User: The target is a fumarylacetoacetase-like C-terminal domain-containing protein from Bacteroidales: MNIIVKTYDGGRICCRPDTSWEREDKDLYVPDSINGYMWTPVLFARISKAGKCVGLKYAPRYYDAVNYGMLLYPSDMLDGSPYGIAAASCADHTSVLPFPMYNTVTLDGGTNVYSVLKDGIEIFRTQEGSRKIIEKALSKASAIVSLRIGDILAIELAPMSLLAGFNDDVQPHETTISGSFCGNPLFSFRIIR

The starting minibinder is: QPQVFLVDYPDRRRRGGRKISLIIAPSEELARRYLRENFGDDVEIERLSREEYLEERERLRRR

Predicted starting complex, target first:
Amino acid sequence: MNIIVKTYDGGRICCRPDTSWEREDKDLYVPDSINGYMWTPVLFARISKAGKCVGLKYAPRYYDAVNYGMLLYPSDMLDGSPYGIAAASCADHTSVLPFPMYNTVTLDGGTNVYSVLKDGIEIFRTQEGSRKIIEKALSKASAIVSLRIGDILAIELAPMSLLAGFNDDVQPHETTISGSFCGNPLFSFRIIR
Amino acid sequence: QPQVFLVDYPDRRRRGGRKISLIIAPSEELARRYLRENFGDDVEIERLSREEYLEERERLRRR
């Protein structure tokens, strides 16, 4: 299956391998080669109908479930180029896109809040999640990549920012990341080095 | 407290068919309103306890 990403900067369409998909609350054990993570918050949807070049007015027919999550980028792979983004997108367990997923009507509450906490401190919040965000991205992505049933379309909601950096003098390093929507826990995991 | 609901509604592609899914909403009243606006009056809704939600999450993870 494909994980298709619409990036925040430039709105480009990129892909992540399905080995990057972390759908459970498993702790992230960081390889020694990674010295930090940047991250983006995402709204994501499950593709429920195959297609390509999907017109915007038909996009509602192509997804049946939604949730919020986040994408991680190993900071050492980011060099300011599109190739750096592509390389950083390959890493295992960096697409935090949790089960379960929810019926699309979950997005109909326009004042409901998605928030992300790091060690109990809010590092992101938005009320802007909507069906229109998904449907615009679905139409754009389908012009470039064929959509298959079971694919994930993830839309970045904010610019990339620092999530964690690791210091050789602090061992073990542990940071807890959690996300919630409308007060409901969506994911919670530790980053452990 | 989390407000997760198990919902049952008509499958428009199959006469007499039903679909089941989960929603998050601030209250049962809002959940019912959004369901009715999208699927009509023939909807059923049940709020899940935290334990029931965790069981559903595990069931969906196993397939």
């Amino acid at each position: 299956m494909n994980i298709i990403v619409k990036t925040y900067d430039g709105g480009r369409i990129c892909c992540r391998p399905d080995t990057s998909w972390e759908r459970e609350d498993k702790d992230l054990y960081v390889p020694d080669s990674i010295n930090g993570y940047m991250w983006t918050p995402v709204l994501f949807a499950r593709i429920s109908k195959a297609g390509k070049c999907v017109g915007l007015k038909y996009a509602p027919r192509y997804y049946d479930a939604v949730n919020y999550g986040m994408l991680l980028y190993p900071s050492d792979m980011l060099d300011g180029s599109p190739y750096g983004i592509a390389a950083a997108s390959c890493a295992d367990h960096t697409s935090v896109l949790p089960f379960p997923m929810y019926n699309t009507v979950t997005l109909d509450g326009g004042t409901n809040v998605y928030s992300v906490l790091k060690d109990g401190i809010e590092i992101f919040r938005t009320q802007e999640g909507s069906r229109k965000i998904i449907e615009k991205a679905l139409s754009k992505a389908s012009a470039i990549v064929s959509l298959r049933i079971g694919d994930i379309l993830a839309i970045e909601l904010a610019p990339m920012s620092l999530l964690a950096g690791f210091n050789d003098d602090v061992q073990p390093h542990e940071t807890t990341i959690s996300g919630s929507f409308c007060g409901n826990p969506l994911f919670s995991f530790r980053i452990i080095r | 407290q989390p407000q997760v609901f198990l919902v049952d509604y008509p499958d428009r592609r199959r006469r007499g068919g039903r679909k089941i899914s989960l929603i998050i909403a601030p209250s049962e009243e809002l959940a019912r309103r959004y369901l009715r606006e999208n699927f009509g009056d023939d909807v059923e809704i049940e709020r899940l306890s935290r334990e029931e939600y965790l069981e559903e999450r595990e069931r969906l993870r196993r397939r």

Where do they meet?

Reply: The binder's second strand runs along target Tyr102 to Thr106, making backbone hydrogen bonds. Its first helix lies against target Val105, Asp108 and Gly109, and its second helix reaches Pro100 and the acidic Glu24 and Asp25. Target Phe181, Asn184 and Pro185 form an adjoining surface. All structures and binding effects here are computed predictions, not measurements.

User: What does Val4Pro do in the binder's first strand?

Reply: Valine only grazes target Tyr102 and Asn184. The variant scores above the starting design and becomes the running best. Proline hardly touches Asn184 itself, but the backbone of binder Pro2 gains a hydrogen bond to it. The rigid ring may hold the start of the chain in a suitable position.

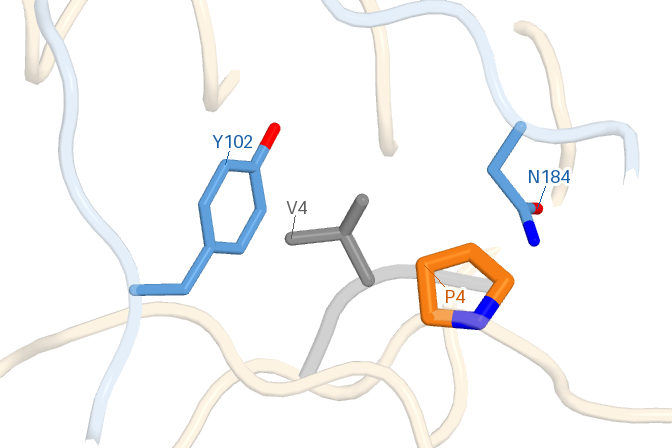
Val4Pro beside target Tyr102 and Asn184, with the old side chain gray, the new one orange and target residues blue. Each close-up shows one of several predicted models, with close polar atoms joined by dashes; some don't hold up in repeat predictions, and the text doesn't count them.

User: And Phe39Tyr, in the first helix?

Reply: Phenylalanine rests against target Asn103. Predicted binding is improved, and the change is kept. Tyrosine forms a hydrogen bond with Asn103, so its hydroxyl probably suits this polar neighbor better than a bare ring does.

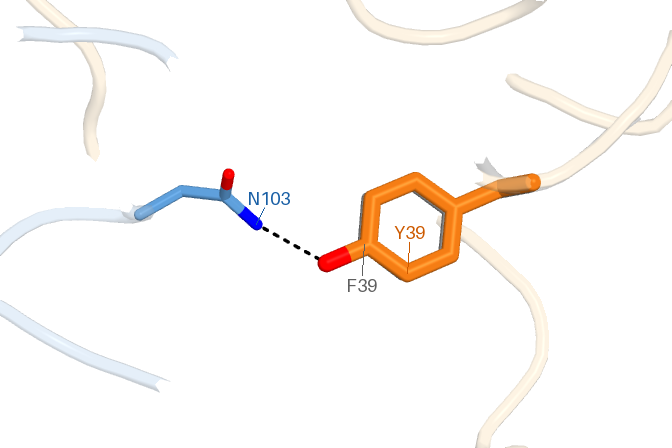
Phe39Tyr beside target Asn103.

User: What about Arg13Ser?

Reply: This loop arginine forms a salt bridge with target Asp64. Predicted binding is essentially unchanged, so the running best keeps arginine. Serine makes no lasting target contact, which suggests that the salt bridge adds little, as is common for charges exposed to water.

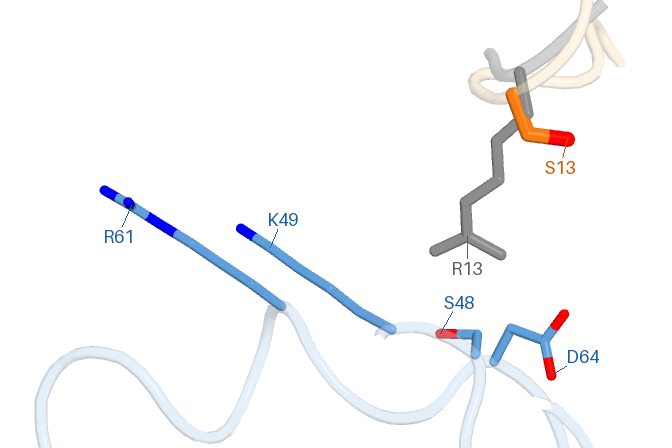
Arg13Ser with target Ser48, Lys49, Arg61 and Asp64.

User: How does Tyr53Trp fare in the second helix?

Reply: Tyrosine lies against target Asn184 and Pro185, and hydrogen bonds to Tyr102 and the Pro185 backbone. The variant scores far below the running best. Tryptophan touches all of these and target Pro100, but makes neither hydrogen bond. A larger ring apparently cannot replace a well-placed hydroxyl.

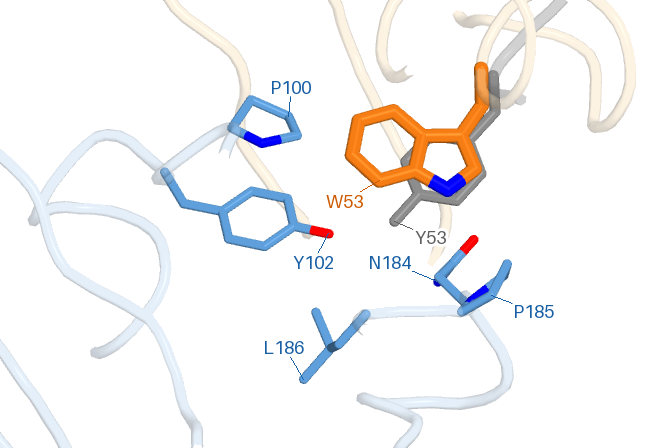
Tyr53Trp among target Pro100, Tyr102, Asn184 and Pro185.

User: What happens with Ile24Thr, in the second strand?

Reply: Isoleucine nestles against target Tyr102, Phe181 and Asn184, while its backbone bonds to Thr106. Predicted binding is greatly reduced. Threonine retains the backbone bond and the Phe181 contact but loses the others, and binder Pro2 loses its bond to Asn184. This largely aromatic patch seems to need a bigger nonpolar side chain.

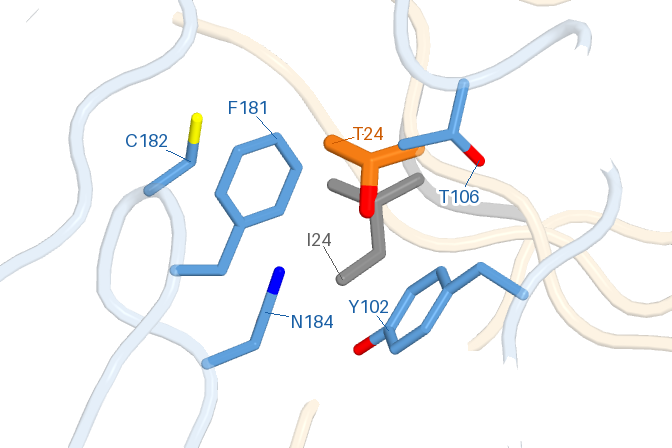
Ile24Thr with target Tyr102, Thr106, Phe181 and Asn184.

User: And Arg57Ile, in the second helix?

Reply: In the running best, arginine leans on target Pro100. Isoleucine scores below it. The Pro100 contact survives, although binder Arg61 loses a hydrogen bond to the backbone of target Glu24. A flexible, positive side chain may be preferable this close to the target's acidic loop.

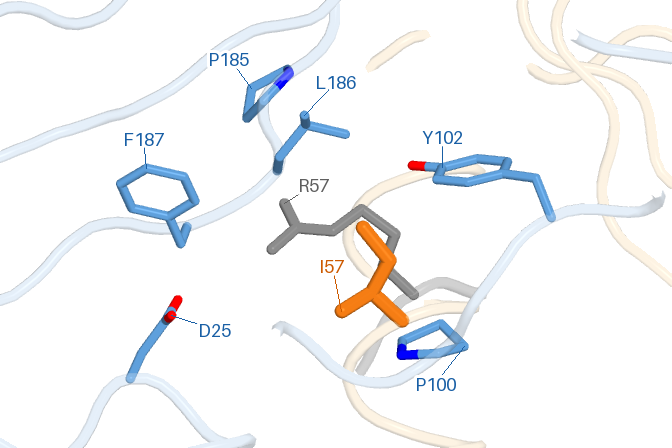
Arg57Ile with target Asp25, Pro100, Pro185 and Leu186.

User: What does Leu22Tyr do?

Reply: This second-strand leucine touches target Tyr102 and pairs backbone to backbone with Asn103. The change sharply reduces predicted binding. Tyrosine keeps both interactions, but binder Tyr53 loses contact with target Asn184, and binder Leu54 with target Pro185. The bulky ring may displace the second helix, outweighing contacts gained elsewhere.

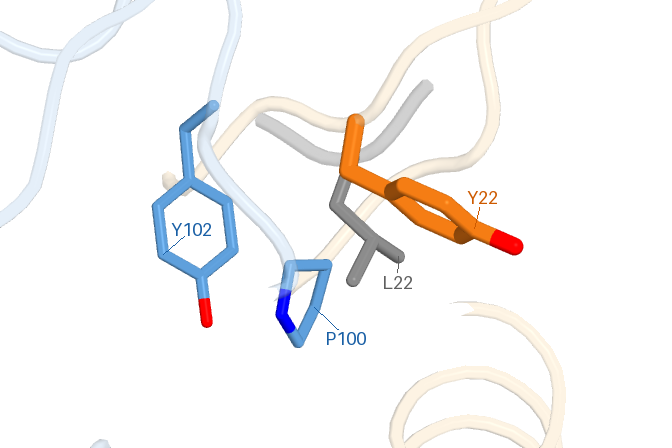
Leu22Tyr beside target Pro100 and Tyr102.

User: How about Ile24Ser?

Reply: This again replaces the isoleucine lying against target Tyr102, Phe181 and Asn184. The variant scores below the running best. Serine keeps the backbone bond and touches both rings, but binder Pro2 and Tyr53 lose their hydrogen bonds to Asn184 and Tyr102, respectively. A small polar residue again seems a poor fit, though the contacts do not clearly explain why threonine costs more.

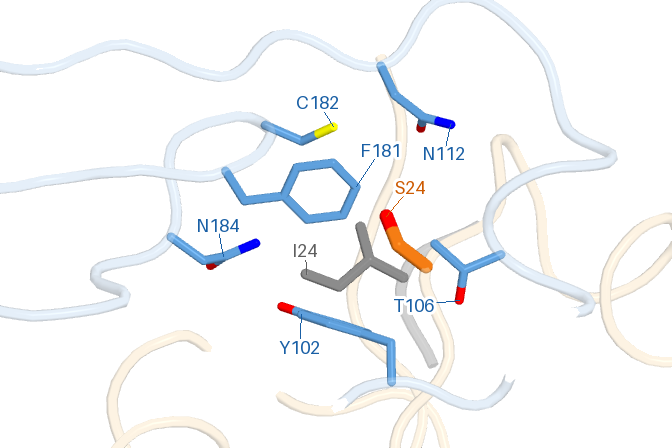
Ile24Ser with target Tyr102, Thr106, Phe181 and Asn184.

User: What about its neighbor in the strand, with Ile23Ala?

Reply: Isoleucine here contacts target Asn103 and Val105. Predicted binding is improved, making this variant the running best. Alanine only brushes the target, while binder Leu35 now reaches Val105. Removing bulk may let the first helix settle closer, even though binder Tyr9 loses its hydrogen bond to Asn103.

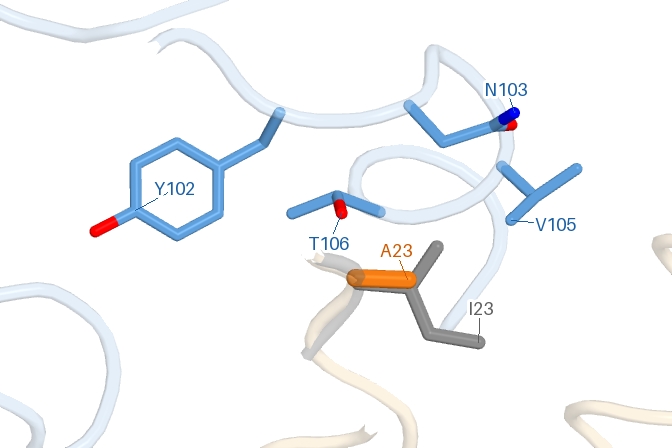
Ile23Ala with target Tyr102, Asn103, Val105 and Thr106.

User: How does Pro4Leu compare?

Reply: Proline makes only glancing contact with target Asn184. With leucine, predicted binding is reduced. The new side chain presses against Asn184, but binder Pro2 loses its hydrogen bond there and binder Ile24 its contact. Binder Tyr53 also loses its bond to the target Pro185 backbone. The added contact seems to disturb more useful ones.

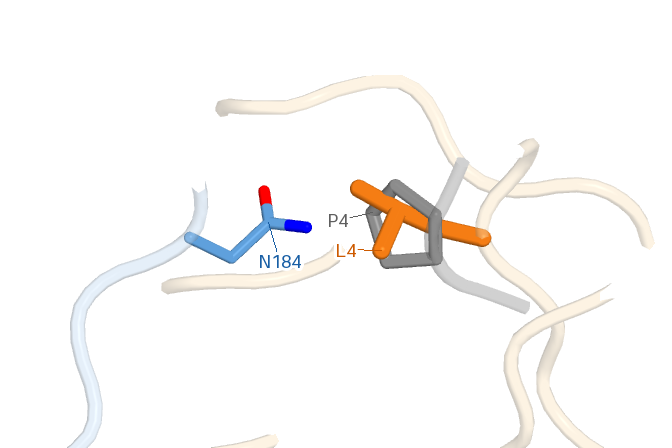
Pro4Leu beside target Asn184.

User: And Arg50Ile, in the second helix?

Reply: Arginine rests on target Pro185. The variant scores about level with the running best and is not carried forward. Isoleucine scarcely reaches Pro185, so this particular contact appears dispensable.

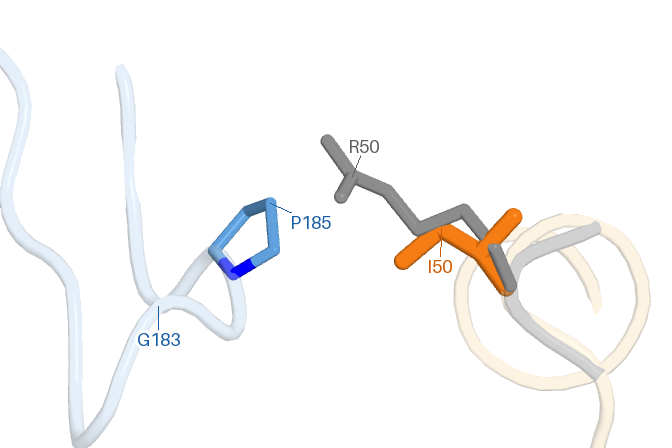
Arg50Ile near target Gly183 and Pro185.

User: What happens with Leu22Ala?

Reply: Leucine contacts target Tyr102 and shares a backbone hydrogen bond with Asn103. The variant scores below the running best. Alanine preserves both interactions, so the contacts offer no direct explanation. Taken with the tyrosine result, this suggests that a medium-sized nonpolar side chain best fills the space.

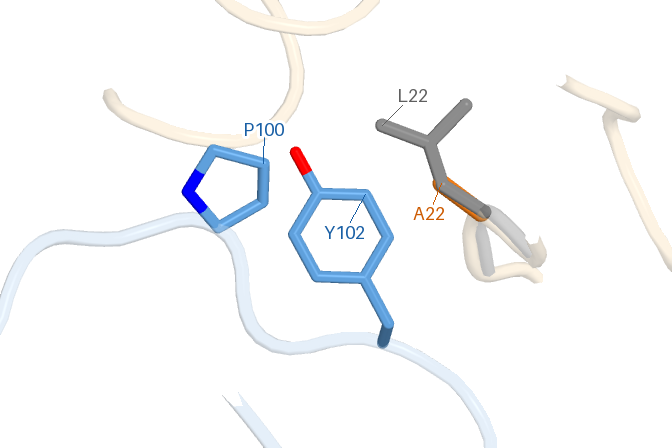
Leu22Ala beside target Pro100 and Tyr102.

User: What does Pro4Asn do?

Reply: Proline sits at the edge of target Asn184, which bonds to the binder Pro2 backbone. Predicted binding is about unchanged, and proline stays. Asparagine makes its own hydrogen bond to Asn184 while the Pro2 bond disappears. One may compensate for the other, an exchange that leucine's side chain cannot offer.

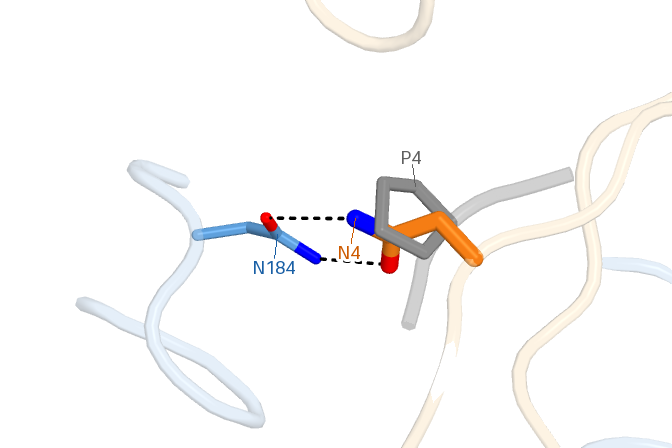
Pro4Asn beside target Asn184.

User: And Pro26Glu, in the loop after the second strand?

Reply: Proline touches target Gly109. The variant scores much like the running best, which stays as it is. Glutamate hydrogen bonds to target Thr111 instead, apparently an even trade at the rim of the site.

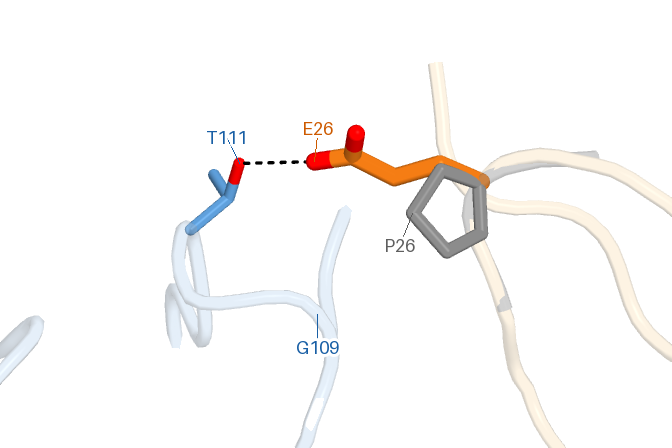
Pro26Glu near target Gly109 and Thr111.

User: How does Arg57Met fare?

Reply: Arginine at this stage touches target Pro100 and hydrogen bonds to the Pro185 backbone. Predicted binding is reduced. Methionine lies against target Pro100 and Leu186 without that bond. As with isoleucine, nonpolar contact alone seems insufficient, even from a flexible side chain.

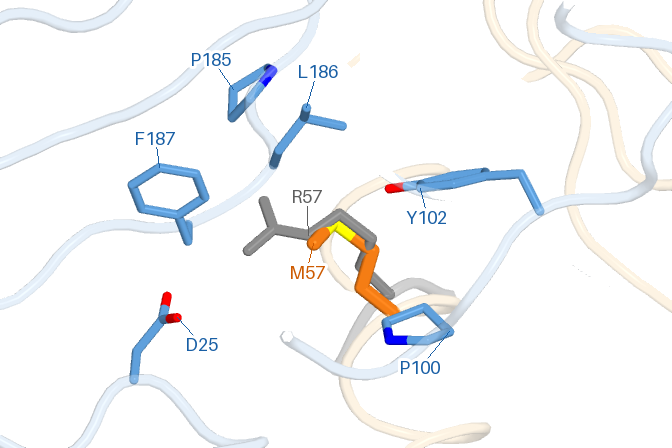
Arg57Met with target Asp25, Pro100, Pro185 and Leu186.

User: What about Arg13Asn?

Reply: The loop arginine now bonds to the backbone of target Ser48 and contacts Ile149. The change leaves predicted binding roughly unchanged and is not kept. Asparagine only skims Ser48, which supports the idea that this position contributes little.

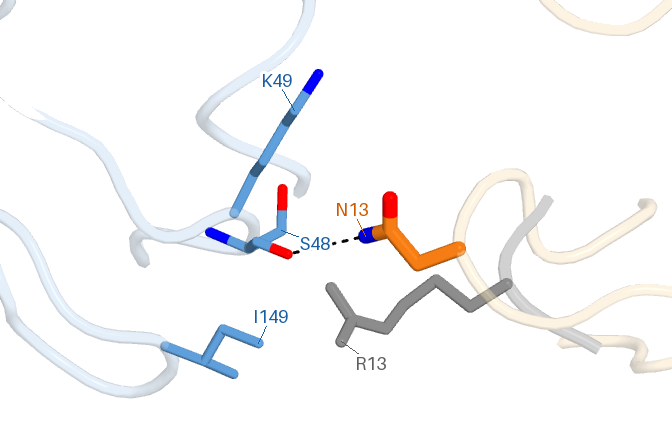
Arg13Asn near target Ser48, Lys49 and Ile149.

User: What happens with Tyr53Ile?

Reply: Tyrosine fits against target Tyr102, Asn184 and Pro185, with hydrogen bonds to Tyr102 and the Pro185 backbone. Isoleucine scores far below it. Only a faint touch on Asn184 remains, and binder Pro2 and Ile24 also lose their interactions with that residue. Together with the tryptophan result, this points to a need for both tyrosine's reach and its hydroxyl.

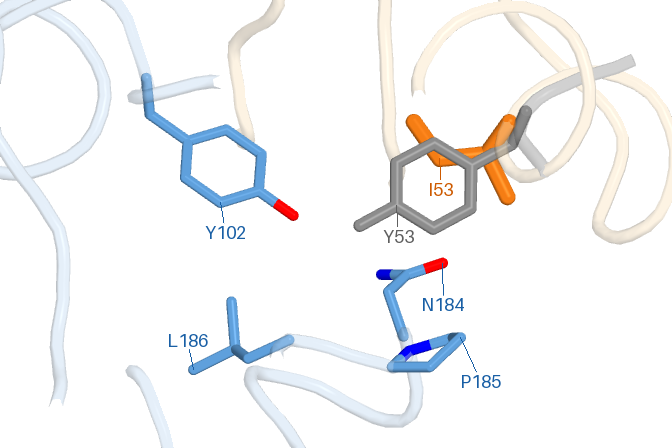
Tyr53Ile among target Tyr102, Asn184, Pro185 and Leu186.

User: And Arg57Lys?

Reply: Arginine lies on target Pro100 and bonds to the Pro185 backbone. Predicted binding is effectively unchanged, so arginine remains. Lysine contacts target Pro100 and Leu186 and bonds to the Leu186 backbone. Unlike isoleucine and methionine, it supplies a positive charge and a hydrogen bond donor, either of which could explain why it is tolerated.

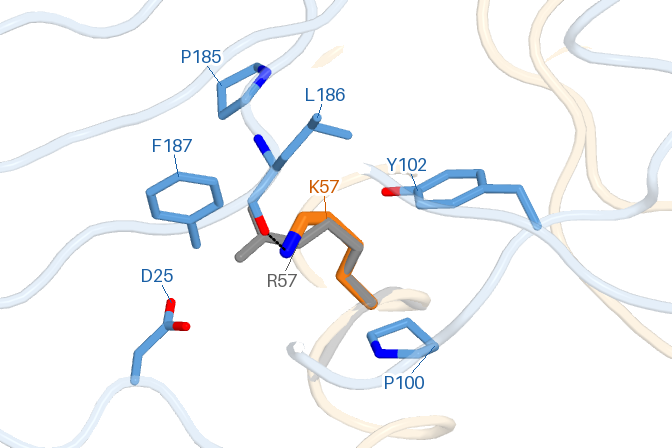
Arg57Lys with target Asp25, Pro100, Pro185 and Leu186.

User: Which design is best overall?

Reply: Val4Pro/Ile23Ala/Phe39Tyr, whose predicted binding is greatly improved over the start and whose interface is modelled with confidence: QPQPFLVDYPDRRRRGGRKISLAIAPSEELARRYLRENYGDDVEIERLSREEYLEERERLRRR

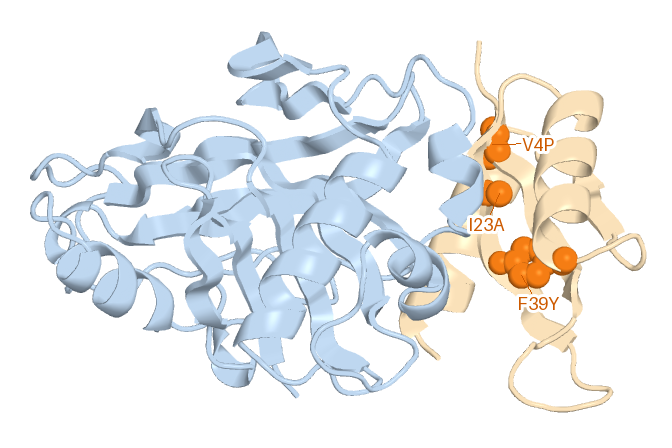
The final complex, with the target pale blue, the binder pale orange and the Val4Pro/Ile23Ala/Phe39Tyr side chains as orange spheres.

User: What does this target want from a binder?

Reply: The predictions favor a strand whose backbone bonds to target Asn103 and Thr106, with carefully sized side chains: binder Leu22 against target Tyr102, binder Ile24 against target Tyr102 and Phe181, and a small alanine between them. From the binder's second helix, they favor Tyr53 bridging target Tyr102 and the Pro185 backbone, and arginine or lysine at position 57 over target Pro100.

Around that core, they favor binder Tyr39 bonding to target Asn103, and proline or asparagine at binder position 4, each accompanied by a hydrogen bond to target Asn184. Binder positions 13, 26 and 50 tolerate the changes tried.

In the binder, the predictions argue against small polar residues at 24, a much larger or smaller residue at 22, leucine at 4, nonpolar replacements at 57, and giving up the tyrosine at 53.